The target was an SDR family NAD(P)-dependent oxidoreductase from Enterobacter hormaechei.

Target sequence: MSHSERNIIITGAGSGIGAAAARAFSESGDRVHLFDLSQERLDDVAAQLKTVKTYQVDVTDAQRIRETIESIEKEVS

Starting nanobody, numbered sequentially: DVQLVESGGGLVQPGGSLRLSCAASGDTFGINIMGWYRQAPGKQRELVATIQKDGKIVYADSVKGRFTISRDNAKNTVYLQMNSLRPEDTAVYYCNAKVARPGGPLEPYWGQGTLVTVSS

Predicted starting complex, target first:
Amino acid sequence: MSHSERNIIITGAGSGIGAAAARAFSESGDRVHLFDLSQERLDDVAAQLKTVKTYQVDVTDAQRIRETIESIEKEVS
Amino acid sequence: DVQLVESGGGLVQPGGSLRLSCAASGDTFGINIMGWYRQAPGKQRELVATIQKDGKIVYADSVKGRFTISRDNAKNTVYLQMNSLRPEDTAVYYCNAKVARPGGPLEPYWGQGTLVTVSS
Repeated sequence: MSHSERNIIITGAGSGIGAAAARAFSESGDRVHLFDLSQERLDDVAAQLKTVKTYQVDVTDAQRIRETIESIEKEVS
Repeated sequence: DVQLVESGGGLVQPGGSLRLSCAASGDTFGINIMGWYRQAPGKQRELVATIQKDGKIVYADSVKGRFTISRDNAKNTVYLQMNSLRPEDTAVYYCNAKVARPGGPLEPYWGQGTLVTVSS
């Protein structure tokens, strides 16, 4: 009951608040999916987490974001 | 596919040292991050140390100053030098690699683990 597995998508995950959120959700046992334009910043955050997937995407590109979310939904459904 | 094989675990006295190795094989081109996690009996797996391809390193606070991570990118091998070992370091140590696939997400891969026992 207390360990429901969620898939949490975080945009701008390579910076400040996004990185802090990624850590918090990962520590609570959630699967986290991190979106950022910078692969370097994604790698920095991922280096601190156990299970994480990162996606190098332009978070200002609504169509690309939608496509990426749809691919995640198909994978986890 | 990436395969990870750990070695170097064993029984050691408190204050002693061990060196762990993890060799990656298979499709190793996209390995961005390698590192070590550990799991003590009854506890969750926790970060010990990670090292990125460009040399950036993260350590857990509990091991700073005692453990040193290093990486040989040409051999796709990561090492953990563990000094001043304590009984609370007793755990199964797991190698982890986070691998970027072309056009795909960065994904984690795990080894089978190597047991480190620190006891008098």

Every structure and every gain, loss or tie described here was computed, not measured.

## Trial 1

T50A and Q52N changed CDR2, where T50 hydrogen-bonded to the backbone of target A47 and Q52 touched target D43 and D44. The variant's predicted affinity was lower than that of the starting design, which remained the reference. No reliable pose emerged. Losing the hydroxyl and shortening the amide may both have loosened the hold on this helix.

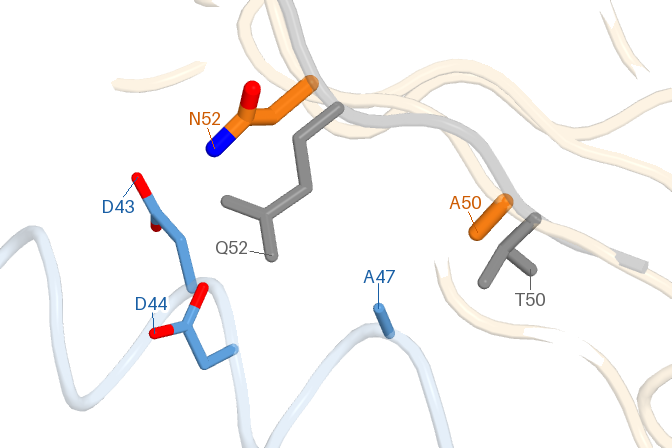
T50A and Q52N near target D43, D44 and A47, with old side chains gray, new ones orange and target residues blue. In every panel, a dashed line is a polar contact in that particular model; the description keeps to bonds found in a majority of the models.

## Trial 2

R101W and P108S changed CDR3, where R101 had no stable contact and P108 grazed target K50 and V52. Here the changes kept predicted binding steady, and neither was retained. Both new residues stayed as uninvolved as the old ones, which probably explained the tie, although binder L47 now touched target Q48.

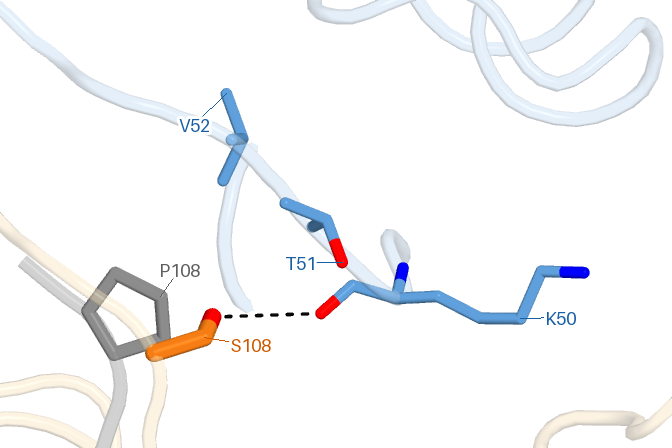
P108S beside target K50, T51 and V52.

## Trial 3

A100R and R101W replaced CDR3 residues that had no lasting target contact. The binder bearing them was predicted to engage the target more tightly, and became the reference. R100 formed a salt bridge with target D43 and packed against and hydrogen-bonded to target Q39, while W101 stayed unengaged. A long cation reaching the acidic helix was the likely reason, though A100R was not tested alone.

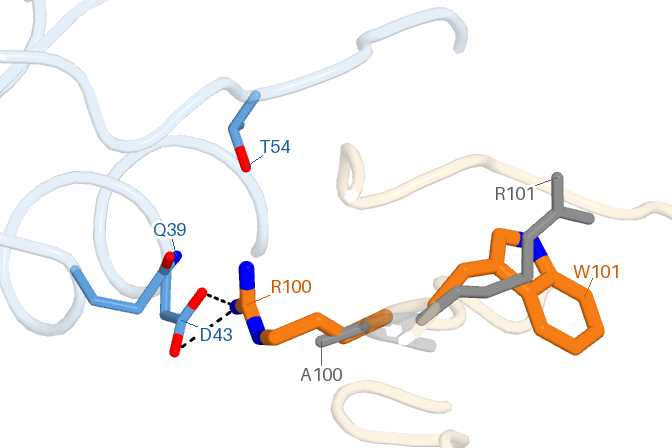
A100R and R101W with target Q39, D43 and T54.

## Trial 4

Q52R replaced a glutamine that touched target D43 and hydrogen-bonded to D44, and P105G removed a proline resting on target Y55. Predicted affinity stood above that of the reference, and both changes were carried forward.

R52 formed a salt bridge with target D44 and lay against A47. G105 made little contact, but binder W101 now reached target K53 and the T54 backbone. Binder N32 and I33 lost target D43, and binder K56 lost target E40. The new charge pair and a more flexible CDR3 may have outweighed those losses.

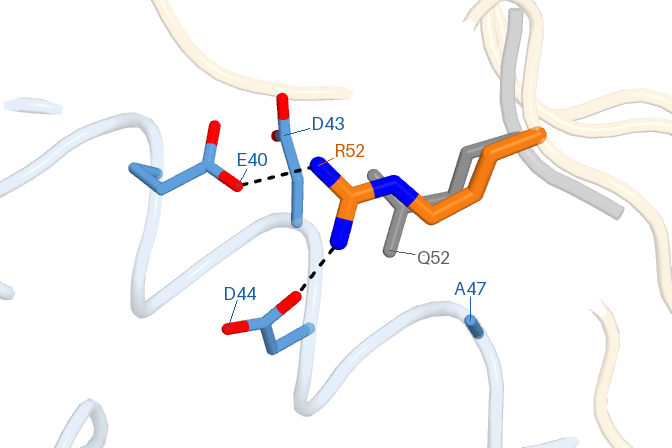
Q52R with target E40, D43, D44 and A47.

## Trial 5

T50R removed the hydroxyl bonded to the backbone of target A47, and G104Q replaced a glycine whose backbone bonded to target Q39. With these changes, predicted binding weakened sharply, and the reference stood. The variant could not be placed confidently. Arginine may have been too large for the threonine's site, or the loop may have needed glycine's flexibility.

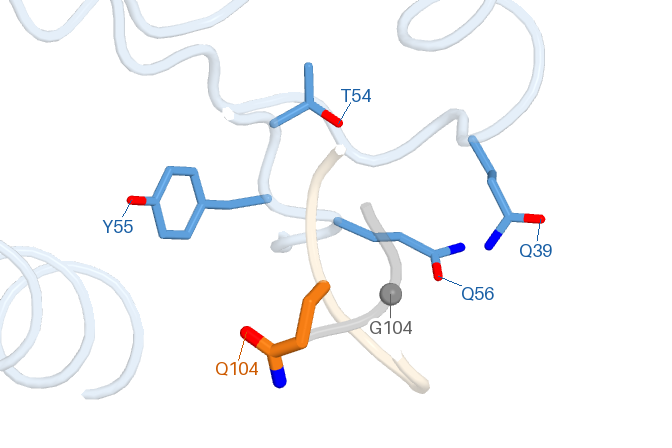
G104Q, with the variant laid onto the reference's pose, near target Q39, T54, Y55 and Q56.

## Trial 6

L106N and E107S changed CDR3. L106 packed against target D43 and bonded through its backbone to target T54, while E107 formed a salt bridge with target K53. The pair appeared strongly unfavorable to predicted binding and was dropped. N106 kept the backbone bonds and added hydrogen bonds to target D43 and T54, while S107 still touched target K53. The new polar contacts apparently could not replace leucine's packing and the salt bridge.

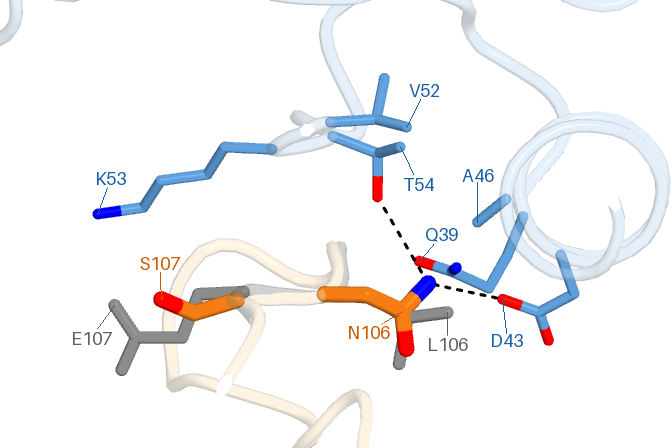
L106N and E107S amid target Q39, D43, A46, V52, K53 and T54.

## Trial 7

R52N and R100L removed the arginines paired with target D44 and D43, respectively. The variant's computed affinity was far below the reference's, and it was discarded. No dependable pose was found, plausibly because neither replacement could balance the helix's negative charge.

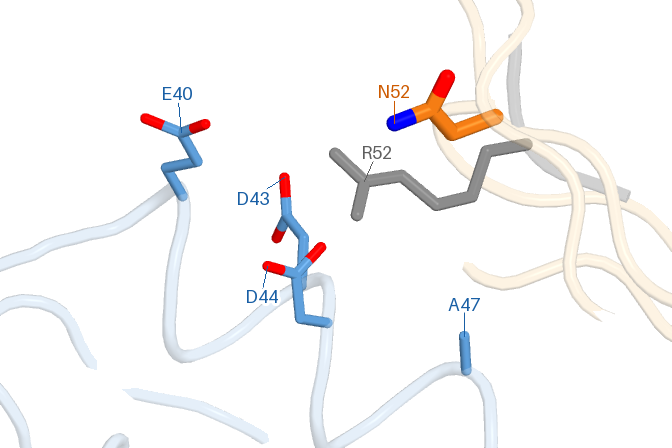
R52N with target E40, D43, D44 and A47.

## Trial 8

R100Y replaced the arginine touching target Q39 and D43, and G105D replaced a glycine that brushed target T54, Y55 and Q56. Here the changes greatly lowered predicted binding and were not kept. The pose was uncertain. Tyrosine could not form the salt bridge, and aspartate may have constrained the loop or added unwelcome charge.

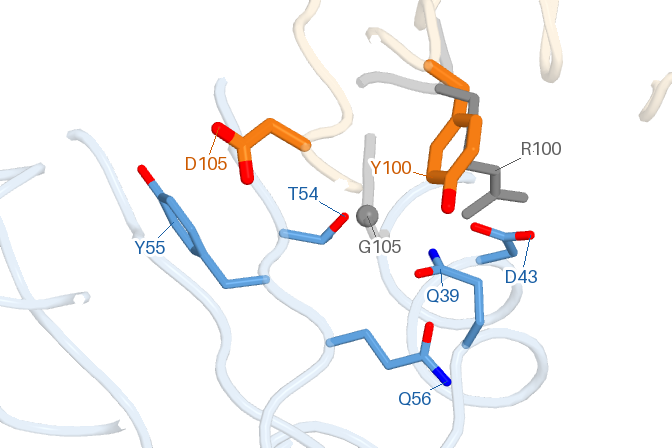
R100Y and G105D near target Q39, D43, T54, Y55 and Q56.

## Trial 9

K56Q and R100F replaced the binder's salt-bridge partners for target D44 and D43, respectively. The binder bearing them was modelled as engaging far less tightly, so the reference was unchanged. It had no convincing pose, again suggesting that neutral side chains, whether polar or aromatic, were poor substitutes opposite these aspartates.

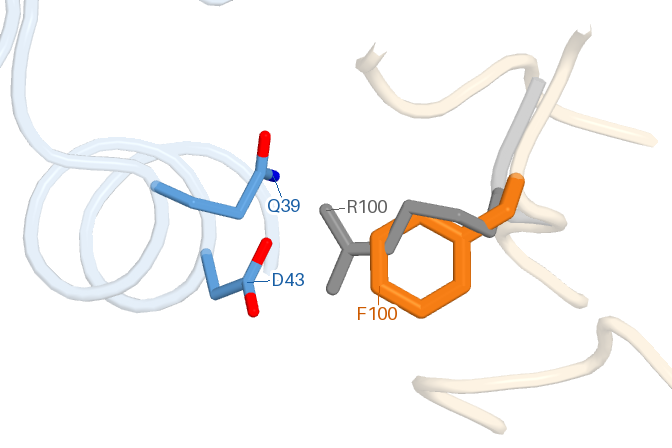
R100F with target Q39 and D43.

## Trial 10

V58L lengthened a CDR2 residue that only skimmed target A47, and P108S replaced a proline packed against target V52 and K53. Predicted affinity stood far above that of the reference, and this variant took its place.

L58 packed against target Q48. S108 hydrogen-bonded to the backbone of target K50 and V52, including a backbone-to-backbone bond with V52, and touched T51. Binder E107 gained a salt bridge with target R31 and binder W110 a hydrogen bond to target T51, while binder G103 lost its backbone bond to target Q56.

Unlike proline, serine has a backbone NH and a hydroxyl to offer a strand. It had made no such bonds in trial 2, so any benefit probably depended on the intervening changes or on L58.

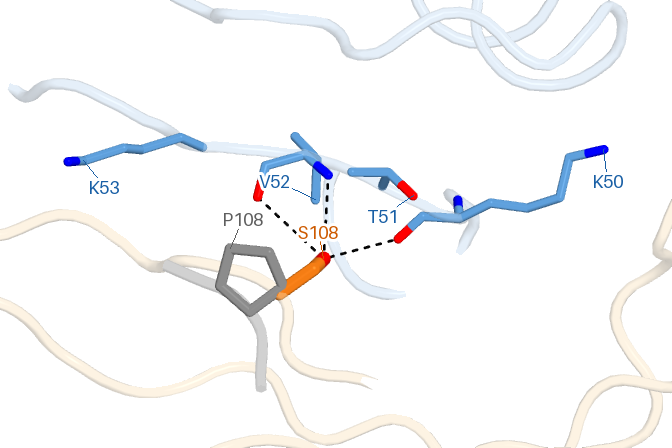
P108S with target K50, T51, V52 and K53.

## Trial 11

R52Y and R100L replaced the arginines that bridged to target D44 and D43. With these changes, predicted binding fell steeply, and both were rejected. The binder adopted a different pose in which neither new residue held a stable contact, suggesting that the arginines had helped set its orientation.

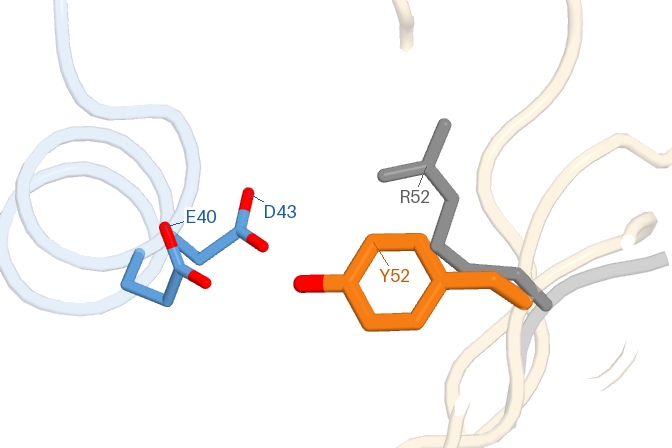
R52Y, with the old binder laid onto the new pose, near target E40 and D43.

## Trial 12

R52T removed the arginine touching target D43 and D44, and S108P removed the serine bonded to the backbone of target K50 and V52. The combination looked highly unfavorable to predicted binding and was set aside. T52 had no consistent contact, and P108 merely packed against target V52 and K53. Binder G103 regained target Q56, but binder E107 lost target R31 and binder W110 lost target T51. The hold on both helix and strand had probably suffered.

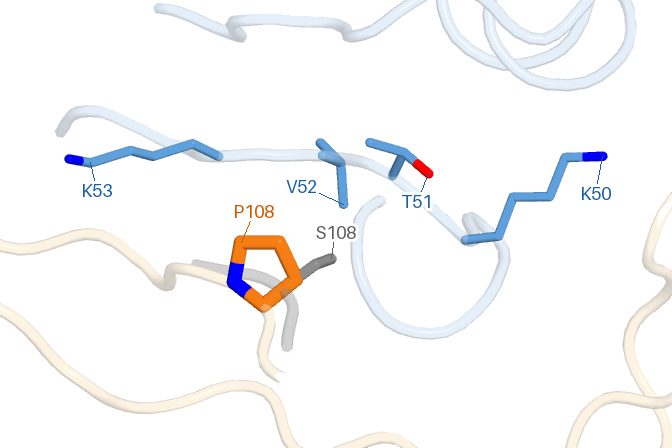
S108P with target K50, T51, V52 and K53.

## Trial 13

G104R enlarged a residue that grazed target Q39, and S108G removed the hydroxyl facing the backbone of target K50 and V52. The variant's predicted affinity was much lower, and the reference stayed. No trustworthy pose resulted. Crowding at binder position 104 or lost hydrogen bonding at 108 could have been responsible.

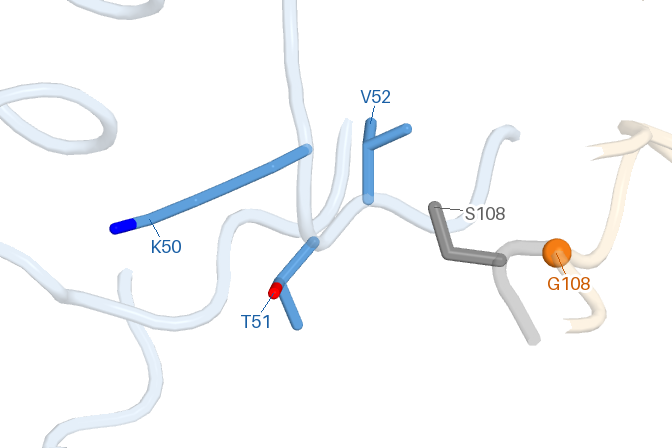
S108G beside target K50, T51 and V52.

## Trial 14

W101R replaced a tryptophan that lay against target K53 and Y55 and bonded to the T54 backbone, while S108A trimmed the serine facing target K50, T51 and V52. Here the changes lowered predicted binding substantially and were dropped. R101 kept the bond to target T54, but lost Y55 and put positive charge beside K53. A108 kept only the backbone pairing with target V52. Repulsion and the missing hydroxyl likely both mattered.

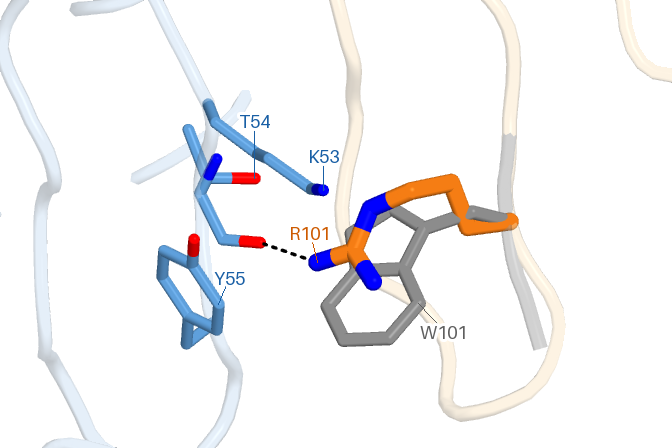
W101R with target K53, T54 and Y55.

## Trial 15

T50V replaced the threonine bonded to the backbone of target A47. E107W replaced a glutamate that bridged target R31 and K53, though it also lay near target E75. The binder bearing both was expected to engage far less tightly and was not retained. Its pose was unresolved. Valine has threonine's shape without the hydroxyl and tryptophan has no charge, so lost polar contacts were a plausible cause.

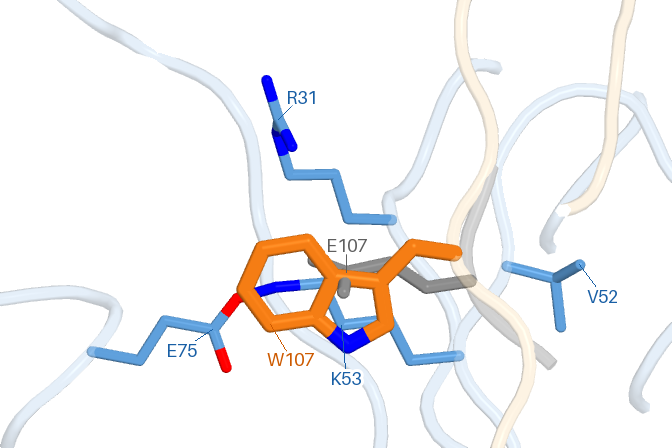
E107W with target R31, V52, K53 and E75.

## Trial 16

I33V shortened a CDR1 residue resting on target A47, and R100N replaced the arginine holding target Q39 and D43. Predicted affinity stood far below that of the reference, which was kept. V33 still touched target A47, but N100 had no stable partner, and binder L47 and E107 lost target Q48 and R31, respectively. Asparagine, short and neutral, seemed the likelier cause, though it was not isolated.

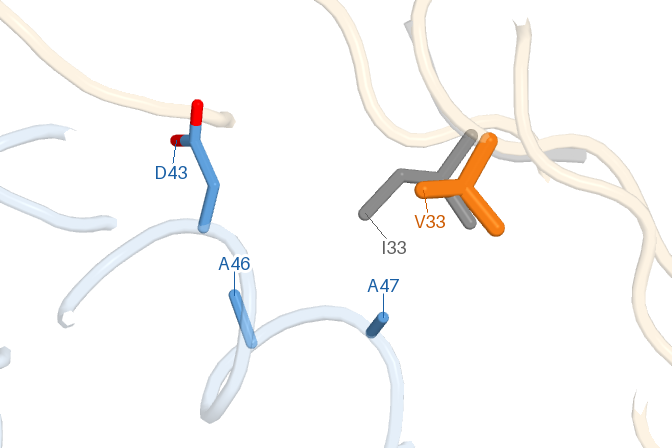
I33V with target D43, A46 and A47.

## Trial 17

G105H enlarged a residue in faint contact with target T54, and S108D replaced the serine bonded to the backbone of target K50 and V52. With these changes, predicted binding weakened greatly, and neither was kept. No pose could be assigned with confidence. Histidine may have crowded the loop, and aspartate's side chain could not donate hydrogen bonds as serine's did.

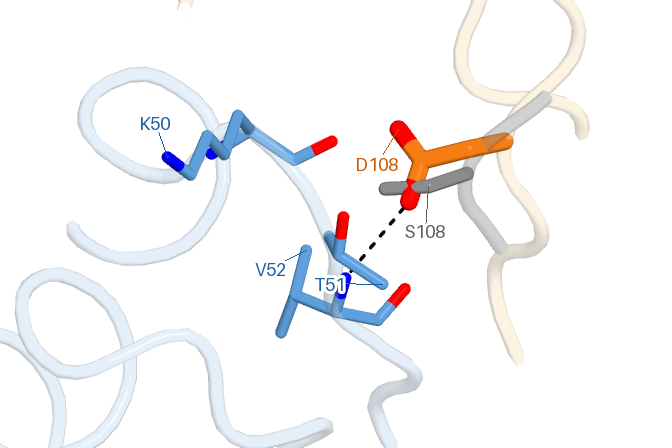
S108D beside target K50, T51 and V52.

## The resulting design

The best design came from trial 10 and carried Q52R, V58L, A100R, R101W, P105G and P108S. It had a confidently modelled interface and was predicted to bind far better than the start.

Final sequence: DVQLVESGGGLVQPGGSLRLSCAASGDTFGINIMGWYRQAPGKQRELVATIRKDGKILYADSVKGRFTISRDNAKNTVYLQMNSLRPEDTAVYYCNAKVRWPGGGLESYWGQGTLVTVSS

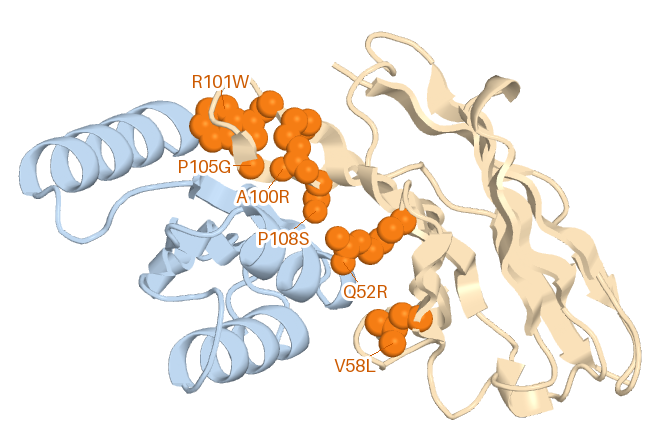
The whole final complex, with the target pale blue, the binder pale orange and side chains that differ from the start as orange spheres.

## What the predictions favored

Changes came in pairs, so preferences at single positions remained inferences.

Against the target's acidic helix, the predictions favored long cations: binder R100 for target D43, and binder R52 and K56 for target D44. Nearby, they favored aliphatic packing, with binder I33 on target A47, L47 and L58 on target Q48, and L106 on target D43. Binder T50, Y37 and K98 supplied hydrogen bonds to the backbone at target A47 and L49.

Along the target's strand, they favored backbone pairing by binder L106 and S108, a small hydroxyl side chain at 108, and an aromatic W101 against target K53 and Y55. Binder E107 supplied an acid for target R31 and K53, and binder W110 held target K50 and T51.

The variants predicted to bind worse pointed to what to avoid: neutralizing the salt-bridging residues, removing the hydroxyl at binder 50 or 108, placing a cation beside target K53, or enlarging the binder's glycines at 104 and 105.